# Nanobody substitutions against a YbaB/EbfC family protein

The target is a nucleoid-associated protein of the YbaB/EbfC family, from unclassified Bacteroidota.

Target sequence: MFNNLLGNLGKAQEKMKEIKDRLETIEVTGEVENVKVIANGNKVIKNIIINDAMMSASQKEELEELLVVAINRSLKNAENVYDAEMKSMAKELMPSMPGMF

Starting nanobody, numbered sequentially along the chain: QVQLQESGGGLVQAGESLRLSCAASGGTLDDFESGWFRQAPGKEREFVASIFLSRGGTYAMDFVKGRFTISRDNSKNTLYLQMNSLKPEDTAVYYCAALLPGNVSIRPEDFDYWGQGTQVTVSS

The two are predicted to dock like this:
Amino acid sequence: MFNNLLGNLGKAQEKMKEIKDRLETIEVTGEVENVKVIANGNKVIKNIIINDAMMSASQKEELEELLVVAINRSLKNAENVYDAEMKSMAKELMPSMPGMF
Amino acid sequence: QVQLQESGGGLVQAGESLRLSCAASGGTLDDFESGWFRQAPGKEREFVASIFLSRGGTYAMDFVKGRFTISRDNSKNTLYLQMNSLKPEDTAVYYCAALLPGNVSIRPEDFDYWGQGTQVTVSS
């Protein structure tokens, strides 16, 4: 009984690692106009791409506002993918670990 | 019920480009999360890319690394996959798929609607 519970806990930890590793390989974008932000499925920002058309001093405030929008979109989108994968993992594990409350 | 039909597959040389189209009928594609999967011979169907319903972004596996671009034309009720710099390992049947509103997934078993697939073959 006790050893079976520890074994099931170990399988859950392995599955969590597999999902986090897969989320690392998923690129998630947030975009507005000429600004794109790339995050991964673990909600880490990886790259920011700004169209050259936005690279003038007169557009500084507009660029800053668009960056806030694009960053927040990328992080929310990444959260949606992350949460979807965590829900799928929890659903997949529930039948195999009935003793876990 | 929404029906999905892929087109644009074929035989190409490594380094070339293809654009896949997925025309939707019986429903509005803009009401679904939609994306692309592929299945290579002897392998399981794997996620390629999807576009968020809000049109504020996409999500894709990193093996595409800027080579594939997903887009949607709502006026034509069509989803696209632009595939550049194709490699032999991209050889697969490509499937368009749609997921009921309010859901996000990279898992084929979660998608509700599927096309019949289009073959892409990349020779070296």
């Amino acid at each position: 009984m006790f050893n079976n519970l520890l074994g099931n806990l170990g399988k859950a930890q392995e599955k969590m690692k597999e999902i986090k590793d897969r989320l690392e390989t998923i690129e998630v974008t947030g975009e507005v106009e000429n600004v794109k932000v790339i995050a991964n499925g673990n909600k880490v920002i990886k790259n920011i791409i700004i169209n050259d058309a936005m690279m003038s001093a007169s557009q500084k405030e507009e660029l800053e506002e668009l960056l806030v929008v694009a960053i927040n979109r990328s992080l929310k989108n990444a959260e949606n993918v992350y949460d979807a994968e965590m829900k799928s993992m929890a659903k997949e594990l529930m039948p195999s670990m009935p003793g876990m409350f | 019920q929404v029906q999905l039909q892929e087109s644009g597959g074929g035989l190409v040389q490594a380094g070339e480009s293809l654009r896949l189209s997925c025309a939707a009928s019986g429903g509005t594609l803009d009401d679904f999360e939609s994306g692309w999967f592929r299945q290579a011979p002897g392998k399981e169907r794997e996620f390629v890319a999807s576009i968020f319903l809000s049109r504020g972004g996409t999500y894709a596996m990193d093996f595409v690394k800027g080579r594939f671009t997903i887009s949607r034309d709502n006026s034509k009720n069509t989803l696209y996959l632009q595939m550049n710099s194709l490699k032999p390992e991209d050889t697969a049947v490509y499937y368009c798929a749609a997921l009921l509103p309010g859901n996000v997934s990279i898992r084929p078993e979660d998608f509700d609607y599927w096309g019949q697939g289009t073959q892409v073959t990349v020779s070296s």

All structures and changes in binding described here are computed predictions, not measurements.

## Gly56 to Glu and Ile106 to Thr

Predicted affinity rises sharply with these two substitutions. In the binder's CDR2 loop, Gly56 offers only a backbone hydrogen bond to the target's Glu31. Glu56 keeps that bond and adds a negatively charged side chain, which lies against the target's Arg73 and forms a salt bridge with it.

In CDR3, Ile106 rests against the target's Arg22, Ile26 and Glu85. Thr106 trades that packing for hydrogen bonds to Arg22 and Glu85, and a small polar residue plausibly suits such charged neighbours. Either substitution could account for the gain. Both are carried forward, and this mutant becomes the template, the design against which new mutants are compared.

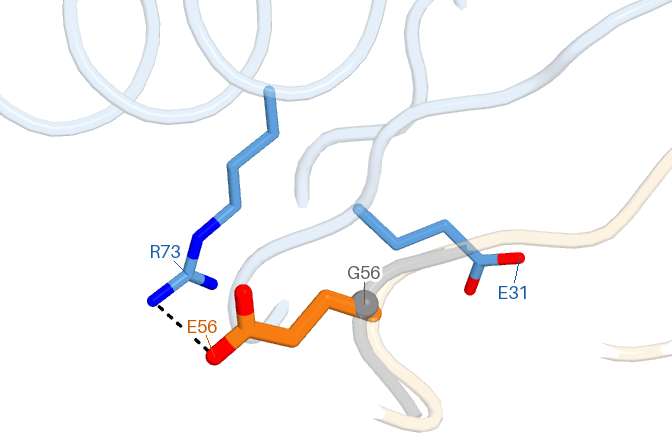
Gly56 to Glu near the target's Glu31 and Arg73, with the old side chain in gray, the new one in orange and target residues in blue. Dashes in these pictures mark polar contacts in a single prediction; the text counts only contacts that most of the models share.

## Phe52 to Val and Tyr59 to Phe

This pair is predicted to be deleterious. Phe52, in CDR2, spans Val28 on a target strand and Asn77 and Val81 on a target helix, whereas the shorter valine reaches only Asn77. Nearby, Phe59 keeps the tyrosine's contacts with Val28 and Val81 and adds Asn77.

Elsewhere, the binder's Met61 loses the target's Ile26 as Thr106 picks it up, and the binder's Val104 loses Val81. Thinner coverage of this largely hydrophobic patch is a likely cause, and the template stays as it is.

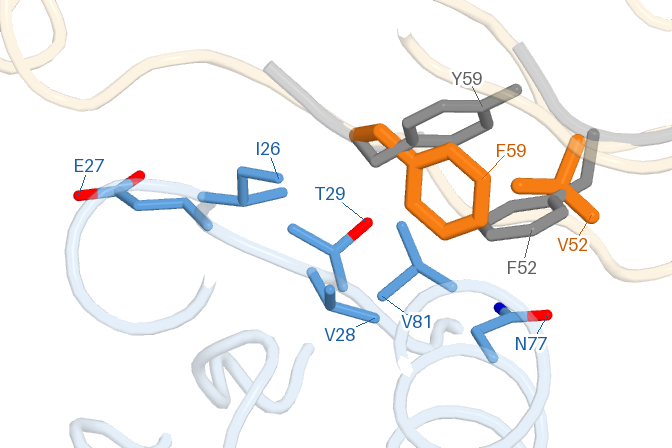
Tyr59 to Phe and Phe52 to Val, with the target's Ile26, Val28, Asn77 and Val81.

## Phe52 to Trp, Val104 to Leu and Thr106 to Lys

The mutant is far inferior by the score. It has no reliable binding pose, so only the old contacts can guide an explanation. Phe52 and CDR3's Val104 both touch the target's Val81, with Val104 also meeting Asn80 and Ala84, and enlarging both may crowd that helix. Lys106 would also put a positive charge where threonine bonds to the target's Arg22.

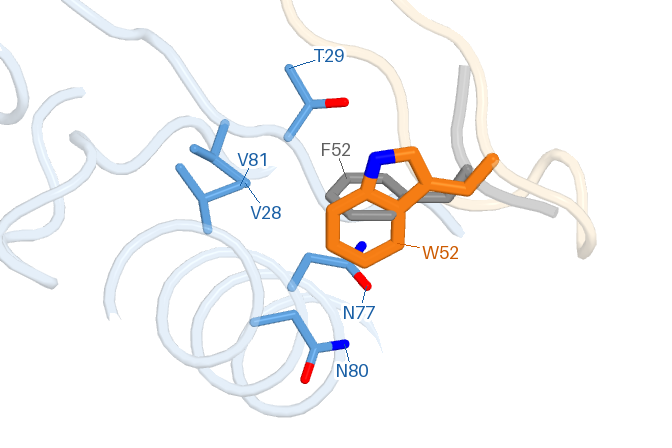
Phe52 to Trp, overlaid on the template's pose, with the target's Val28, Asn77, Asn80 and Val81.

## Gly57 to Gln and Arg107 to Tyr

Predicted affinity falls steeply, and the model cannot place the binder with confidence. Arg107, in CDR3, forms salt bridges with the target's Glu85 and Glu92, despite lying against the similarly charged Arg22. A neutral tyrosine cannot reproduce that charge pairing. Gly57, in CDR2, only grazes the target's Thr29 and Asn77, but there may be little room there for a side chain.

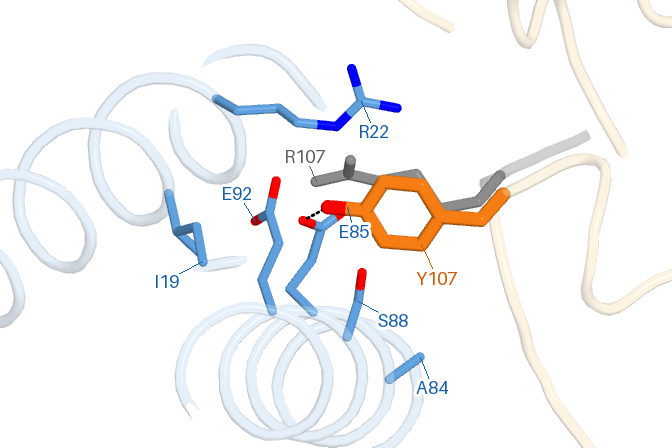
Arg107 to Tyr, with the target's Arg22, Glu85, Ser88 and Glu92.

## Phe52 to Trp, Glu56 to Asp and Val104 to Ser

Together these are predicted to be strongly deleterious. No dependable pose emerges, leaving several possible explanations. Tryptophan may be too bulky for the space Phe52 fills, aspartate has less reach than glutamate toward the target's Arg73, and serine offers little of the nonpolar surface that Val104 presents to the target's Val81 and Ala84.

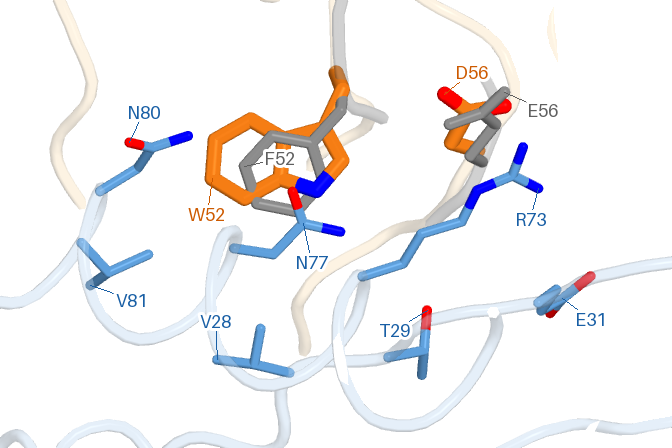
Phe52 to Trp and Glu56 to Asp, with the target's Val28, Glu31, Arg73, Asn77 and Val81.

## Tyr59 to Arg and Asp110 to Ala

By the score, this mutant is much inferior to the template, and its placement on the target is uncertain. Tyr59 sits against the target's Val28 and Val81, which would be poor company for a charged arginine. Asp110, in CDR3, only brushes the target's Lys91, although alanine would remove any attraction between their charges.

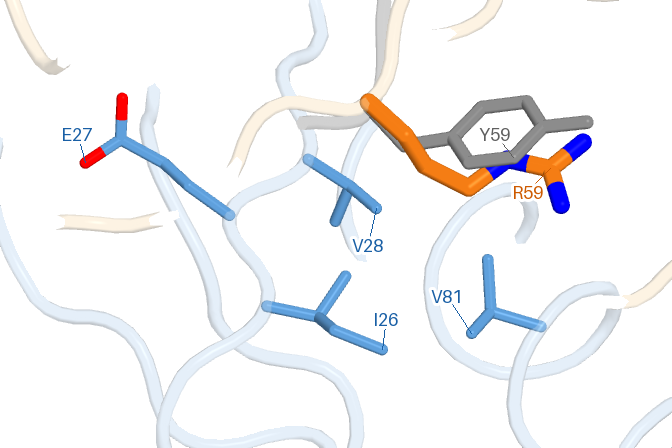
Tyr59 to Arg, with the target's Ile26, Glu27, Val28 and Val81.

## Val104 to Ile and Thr106 to Phe

These CDR3 substitutions bring a large fall in predicted affinity. The binder also adopts a different pose. Phe106 gives up the threonine's hydrogen bonds to the target's Arg22 and Glu85 and settles on Asn80, Val81 and Ala84, the surface Val104 occupies in the template.

Ile104 now lies against the target's Val28 and Asn77, with backbone hydrogen bonds to Asn77 and Asn80. One reading is that the aromatic ring favors a less polar surface and pulls the loop out of register.

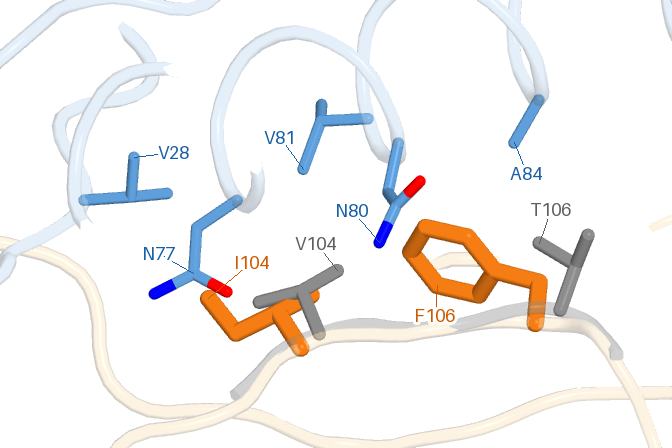
Val104 to Ile and Thr106 to Phe, with the template overlaid on the mutant's pose beside the target's Val28, Asn77, Asn80, Val81 and Ala84.

## Gly57 to Leu, Tyr59 to Val and Val104 to Ile

The combination is predicted to be highly deleterious. Leu57 makes new contacts with the target's Val28 and Asn77, but the binder's Phe52 loses its hold on both of them and on Val81, which suggests that the leucine competes for the ring's space.

Val59 still touches the target's Val28 and Val81, Ile104 keeps Asn80 and Ala84 but misses Val81, and Thr106 gains Ile26. The new contacts apparently do not make up for those lost.

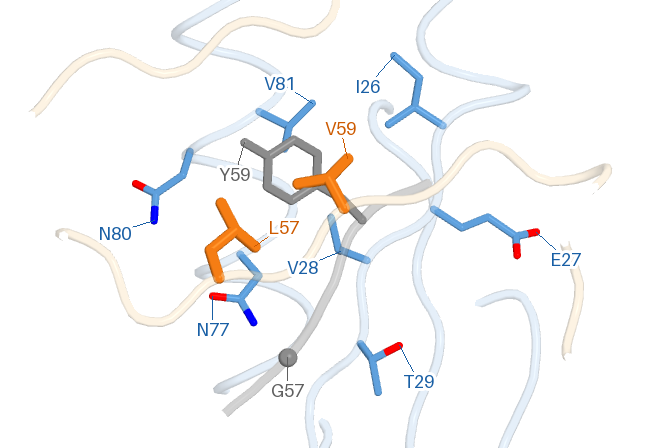
Tyr59 to Val and Gly57 to Leu, with the target's Ile26, Val28, Thr29, Asn77 and Val81.

## Tyr59 to Leu and Ser105 to Phe

Here predicted affinity falls a long way. Locally, both substitutions look reasonable: Leu59 keeps the target's Val28 and Val81 and adds Ile26, while Phe105, in CDR3, packs against Ala84, which the serine hardly reaches. However, the binder's Val104 comes away from the target's Asn80 and Val81. The bulky ring next door may be lifting it off the helix, though losing the aromatic ring at 59 could also matter.

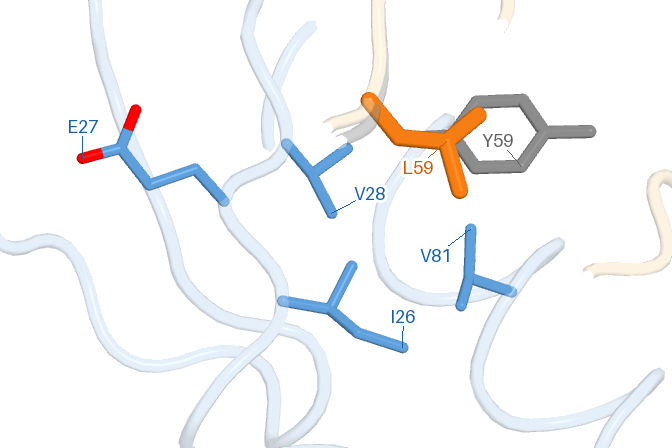
Tyr59 to Leu, with the target's Ile26, Glu27, Val28 and Val81.

## Leu53 to Trp and Glu56 to Gly

This mutant is inferior by the score. Position 53, in CDR2, makes no lasting contact with the target as either leucine or tryptophan. Returning position 56 to glycine preserves the backbone bond to the target's Glu31 but removes the packing and salt bridge with Arg73. That loss is the more direct explanation, although an indirect effect of the tryptophan remains possible.

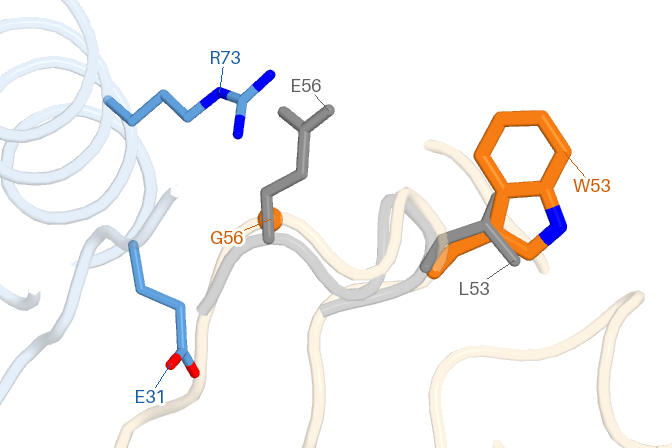
Glu56 to Gly and Leu53 to Trp, with the target's Glu31 and Arg73.

## Phe52 to Ser, Arg107 to Thr and Asp110 to Arg

The three substitutions are predicted to be severely deleterious, and they yield no trustworthy pose. Serine lacks the ring that Phe52 lays across the target's Val28 and Val81, and threonine cannot replace the salt bridges from Arg107 to the target's Glu85 and Glu92. Adding an arginine at 110 evidently does not compensate, perhaps because it would sit near the target's positively charged Lys91.

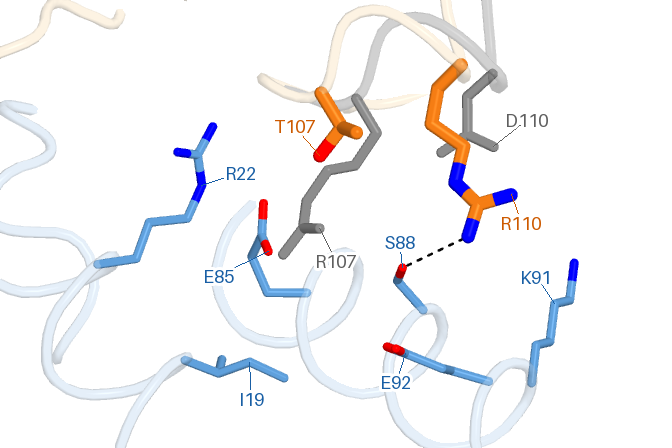
Arg107 to Thr and Asp110 to Arg, with the target's Arg22, Glu85, Lys91 and Glu92.

## Tyr59 to Phe and Asp110 to Asn

This pair is predicted to be roughly neutral. Phe59 meets the target's Val28 and Val81 just as tyrosine does, so the hydroxyl seems dispensable. Position 110 stays peripheral, skimming the target's Ser88 instead of Lys91. The template is retained, and the result suggests that the earlier loss from Phe52 to Val with Tyr59 to Phe came mainly from the valine.

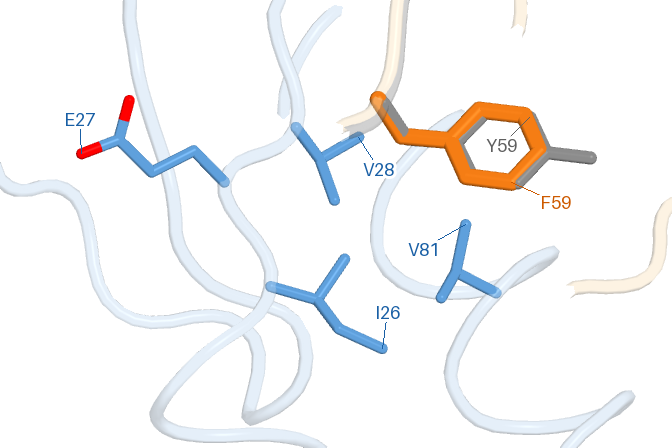
Tyr59 to Phe, with the target's Ile26, Glu27, Val28 and Val81.

## Gly57 to Tyr, Thr58 to Asn and Ser105 to Leu

The score marks this mutant as far inferior, and its binding position is unresolved. Thr58, in CDR2, hydrogen bonds to the target's Thr29 through both backbone and side chain, pairing the loop with a target strand. Replacing it while adding a large ring at 57 may disturb that pairing. Leu105 also adds bulk beside the target's Ala84, as Phe105 does in an earlier unfavorable mutant.

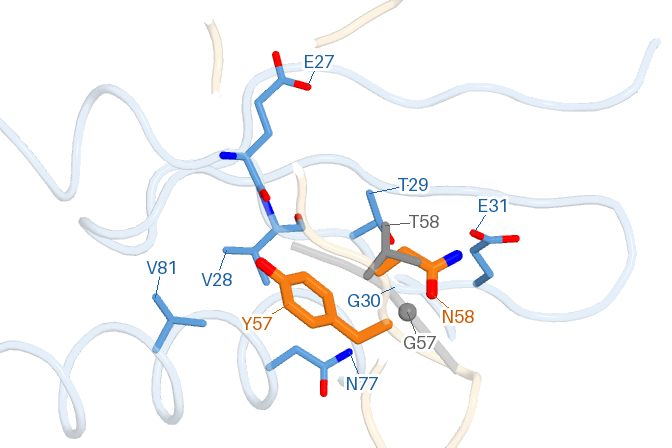
Gly57 to Tyr and Thr58 to Asn, overlaid on the template's pose, with the target's Val28, Thr29, Glu31 and Asn77.

## Phe52 to Val, Val104 to Arg and Arg107 to His

Predicted affinity falls heavily. Without a credible pose, the reasons have to be inferred from the template. Valine shrinks the nonpolar contact at 52, arginine at 104 would bring a charge up to the target's Val81 and Ala84, and histidine, shorter and mostly uncharged, is a poor stand-in for Arg107 beside the target's Glu85 and Glu92.

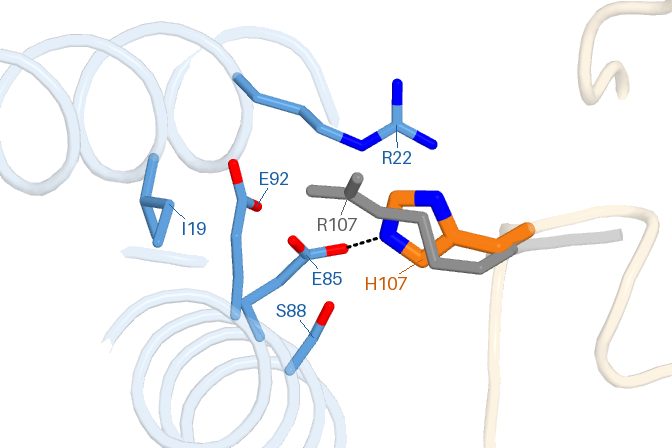
Arg107 to His, with the target's Arg22, Glu85, Ser88 and Glu92.

## Thr58 to Ala and Arg107 to Leu

These substitutions are predicted to be deleterious. Ala58 holds on to the backbone bonds with the target's Thr29 but loses the one made by the threonine hydroxyl. Leu107 makes only glancing contact with the target's Ser88, and the salt bridges to Glu85 and Glu92 are gone. Removing the positive charge next to the target's Arg22 apparently does not offset these combined losses.

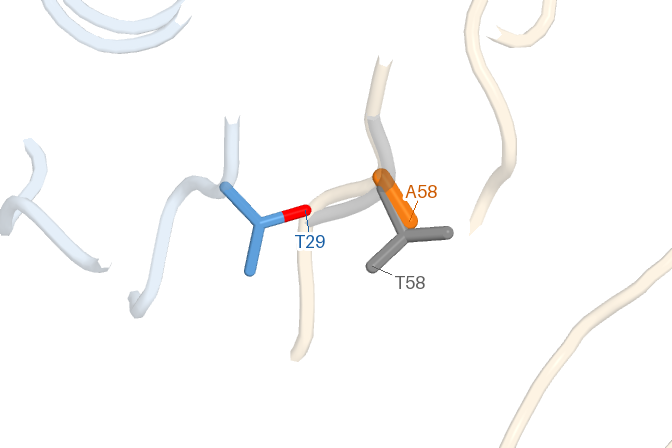
Thr58 to Ala, with the target's Thr29.

## Phe52 to Leu, Glu56 to Asn and Arg107 to Tyr

This mutant proves greatly inferior by the score, with no well-defined pose. Asn56 and Tyr107 remove the charges that pair with the target's Arg73 and with its Glu85 and Glu92, respectively. Leu52 remains hydrophobic but may not span the target's Val28, Asn77 and Val81 as the ring does. Any of the three could contribute.

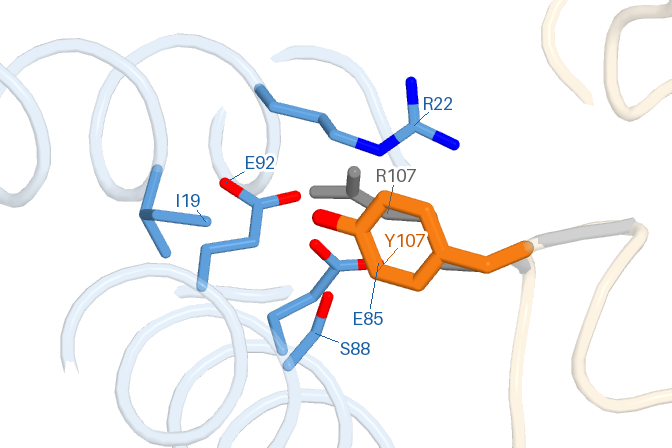
Arg107 to Tyr, overlaid on the template's pose, with the target's Arg22, Glu85, Ser88 and Glu92.

## Glu56 to Thr, Thr58 to Tyr and Tyr59 to Phe

This set of CDR2 substitutions is predicted to be beneficial. Thr56 gives up the salt bridge to the target's Arg73 but still packs against that residue, keeps the backbone bond to Glu31 and adds a hydrogen bond to Asn77. A negative charge at 56 is therefore not required.

Tyr58 preserves the backbone pairing with the target's Thr29, lays its ring against that residue and reaches Lys36 with a hydrogen bond. Phe59 extends to the target's Ile26 while keeping Val28 and Val81. Since Phe59 appears in a neutral mutant, positions 56 and 58 are the likelier sources of the gain, but none is tested alone. All three enter the new template.

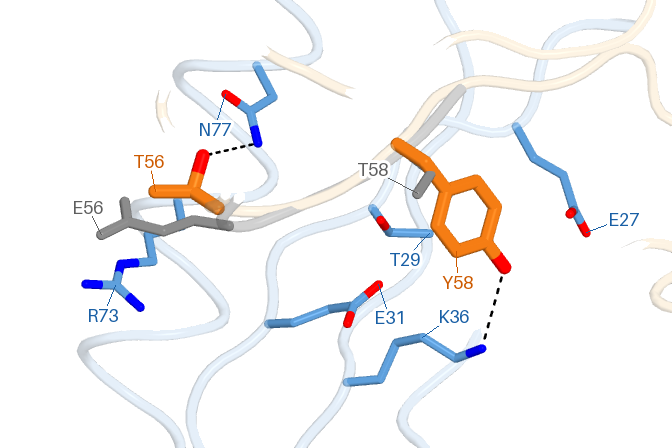
Glu56 to Thr and Thr58 to Tyr, with the target's Thr29, Glu31, Lys36, Arg73 and Asn77.

## Phe52 to Gln and Arg107 to Tyr

Against the updated template, predicted affinity falls sharply. Polar Gln52 scarcely reaches the target's Asn77 and leaves Val28 and Val81 altogether. Tyr107 packs against the target's Arg22 and Glu85 and hydrogen bonds to the latter, but it forms no salt bridges.

The changes spread: the binder's Tyr58 switches its hydrogen bond from the target's Lys36 to Glu27, Phe59 shifts from Ile26 to Asn77, and Val104 loses Val81. The mutant seems to suffer in both hydrophobic packing and charge pairing.

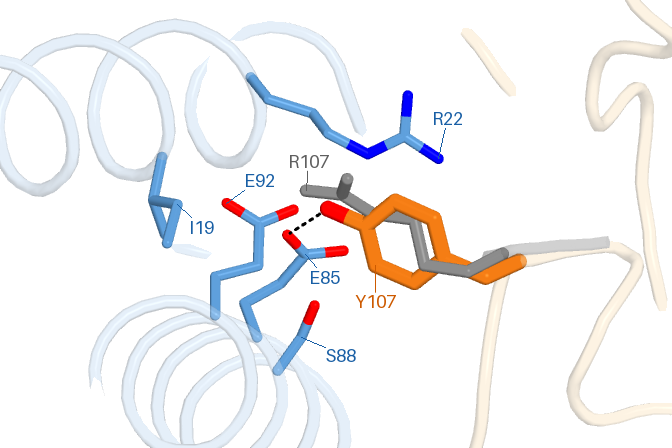
Arg107 to Tyr, with the target's Arg22, Glu85, Ser88 and Glu92.

## Phe52 to Val and Thr56 to Gly

The mutant is markedly inferior by the score. Val52 makes no persistent contact with the target, and Gly56 keeps only the backbone bond to Glu31, losing Arg73 and Asn77. The binder's Phe59 again trades the target's Ile26 for Asn77, while Thr106 gains packing with Ile26 and Arg107 with Glu85. These adjustments appear unable to replace the side chains that tie CDR2 to the target helix.

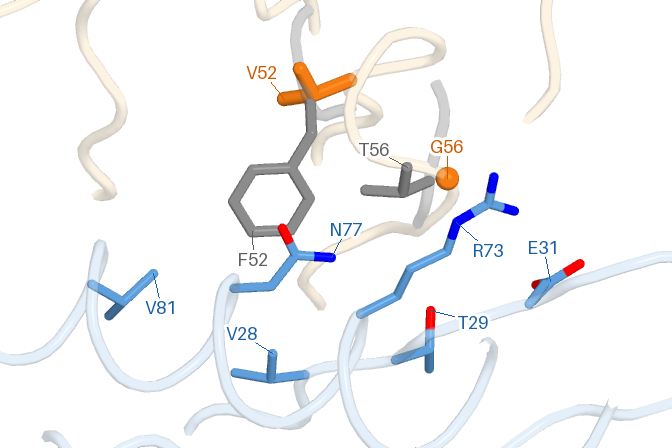
Thr56 to Gly and Phe52 to Val, with the target's Val28, Glu31, Arg73, Asn77 and Val81.

## The resulting design

The best design is the template carrying Gly56 to Thr, Thr58 to Tyr, Tyr59 to Phe and Ile106 to Thr. It is far superior to the starting nanobody by the score, and its interface is predicted with confidence.

Final sequence: QVQLQESGGGLVQAGESLRLSCAASGGTLDDFESGWFRQAPGKEREFVASIFLSRTGYFAMDFVKGRFTISRDNSKNTLYLQMNSLKPEDTAVYYCAALLPGNVSTRPEDFDYWGQGTQVTVSS

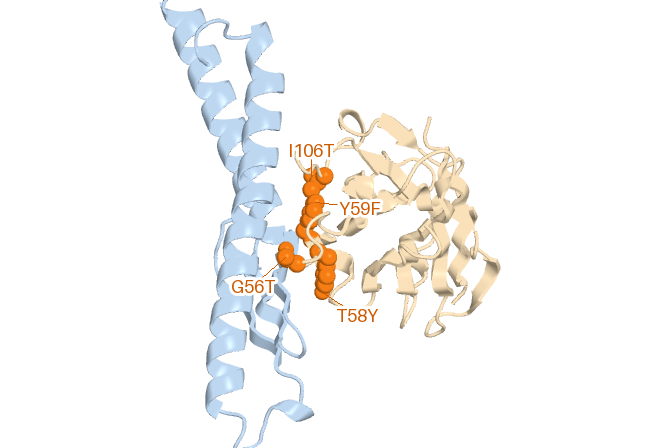
The whole final complex, with the target in pale blue, the binder in pale orange and the side chains that differ from the start as orange spheres.

## What this target wants from a binder

The predictions favor a binder whose backbone runs along the target's strand, with positions 56, 58, 60 and 62 hydrogen bonding to the target's Glu31, Thr29, Glu27 and Thr25, respectively. Position 56 does better with a polar side chain that reaches the target's Arg73, such as threonine or glutamate, than with glycine. At 58, tyrosine can add packing and a bond to the target's Lys36.

Over the target's Ile26, Val28 and Val81, the favored residues are nonpolar and closely fitted: phenylalanine at 52, phenylalanine or tyrosine at 59 and valine at 104, with the framework's Met61 resting on Ile26. At the charged end of the site, the predictions favor a small hydrogen-bonding threonine at 106 for the target's Arg22 and Glu85, and arginine at 107 for Glu85 and Glu92. The binder's Asp110 pairs with the target's Lys91 in the final model, though asparagine seems tolerated there in the earlier template.

The changes to avoid are replacing Phe52, Val104 or Arg107, adding bulk at Gly57, Ser105 or Thr106, and putting charge into the hydrophobic patch. Every mutant that does one of these is predicted to bind more weakly than its template, although each carries several substitutions, so the cost of any single one is an inference.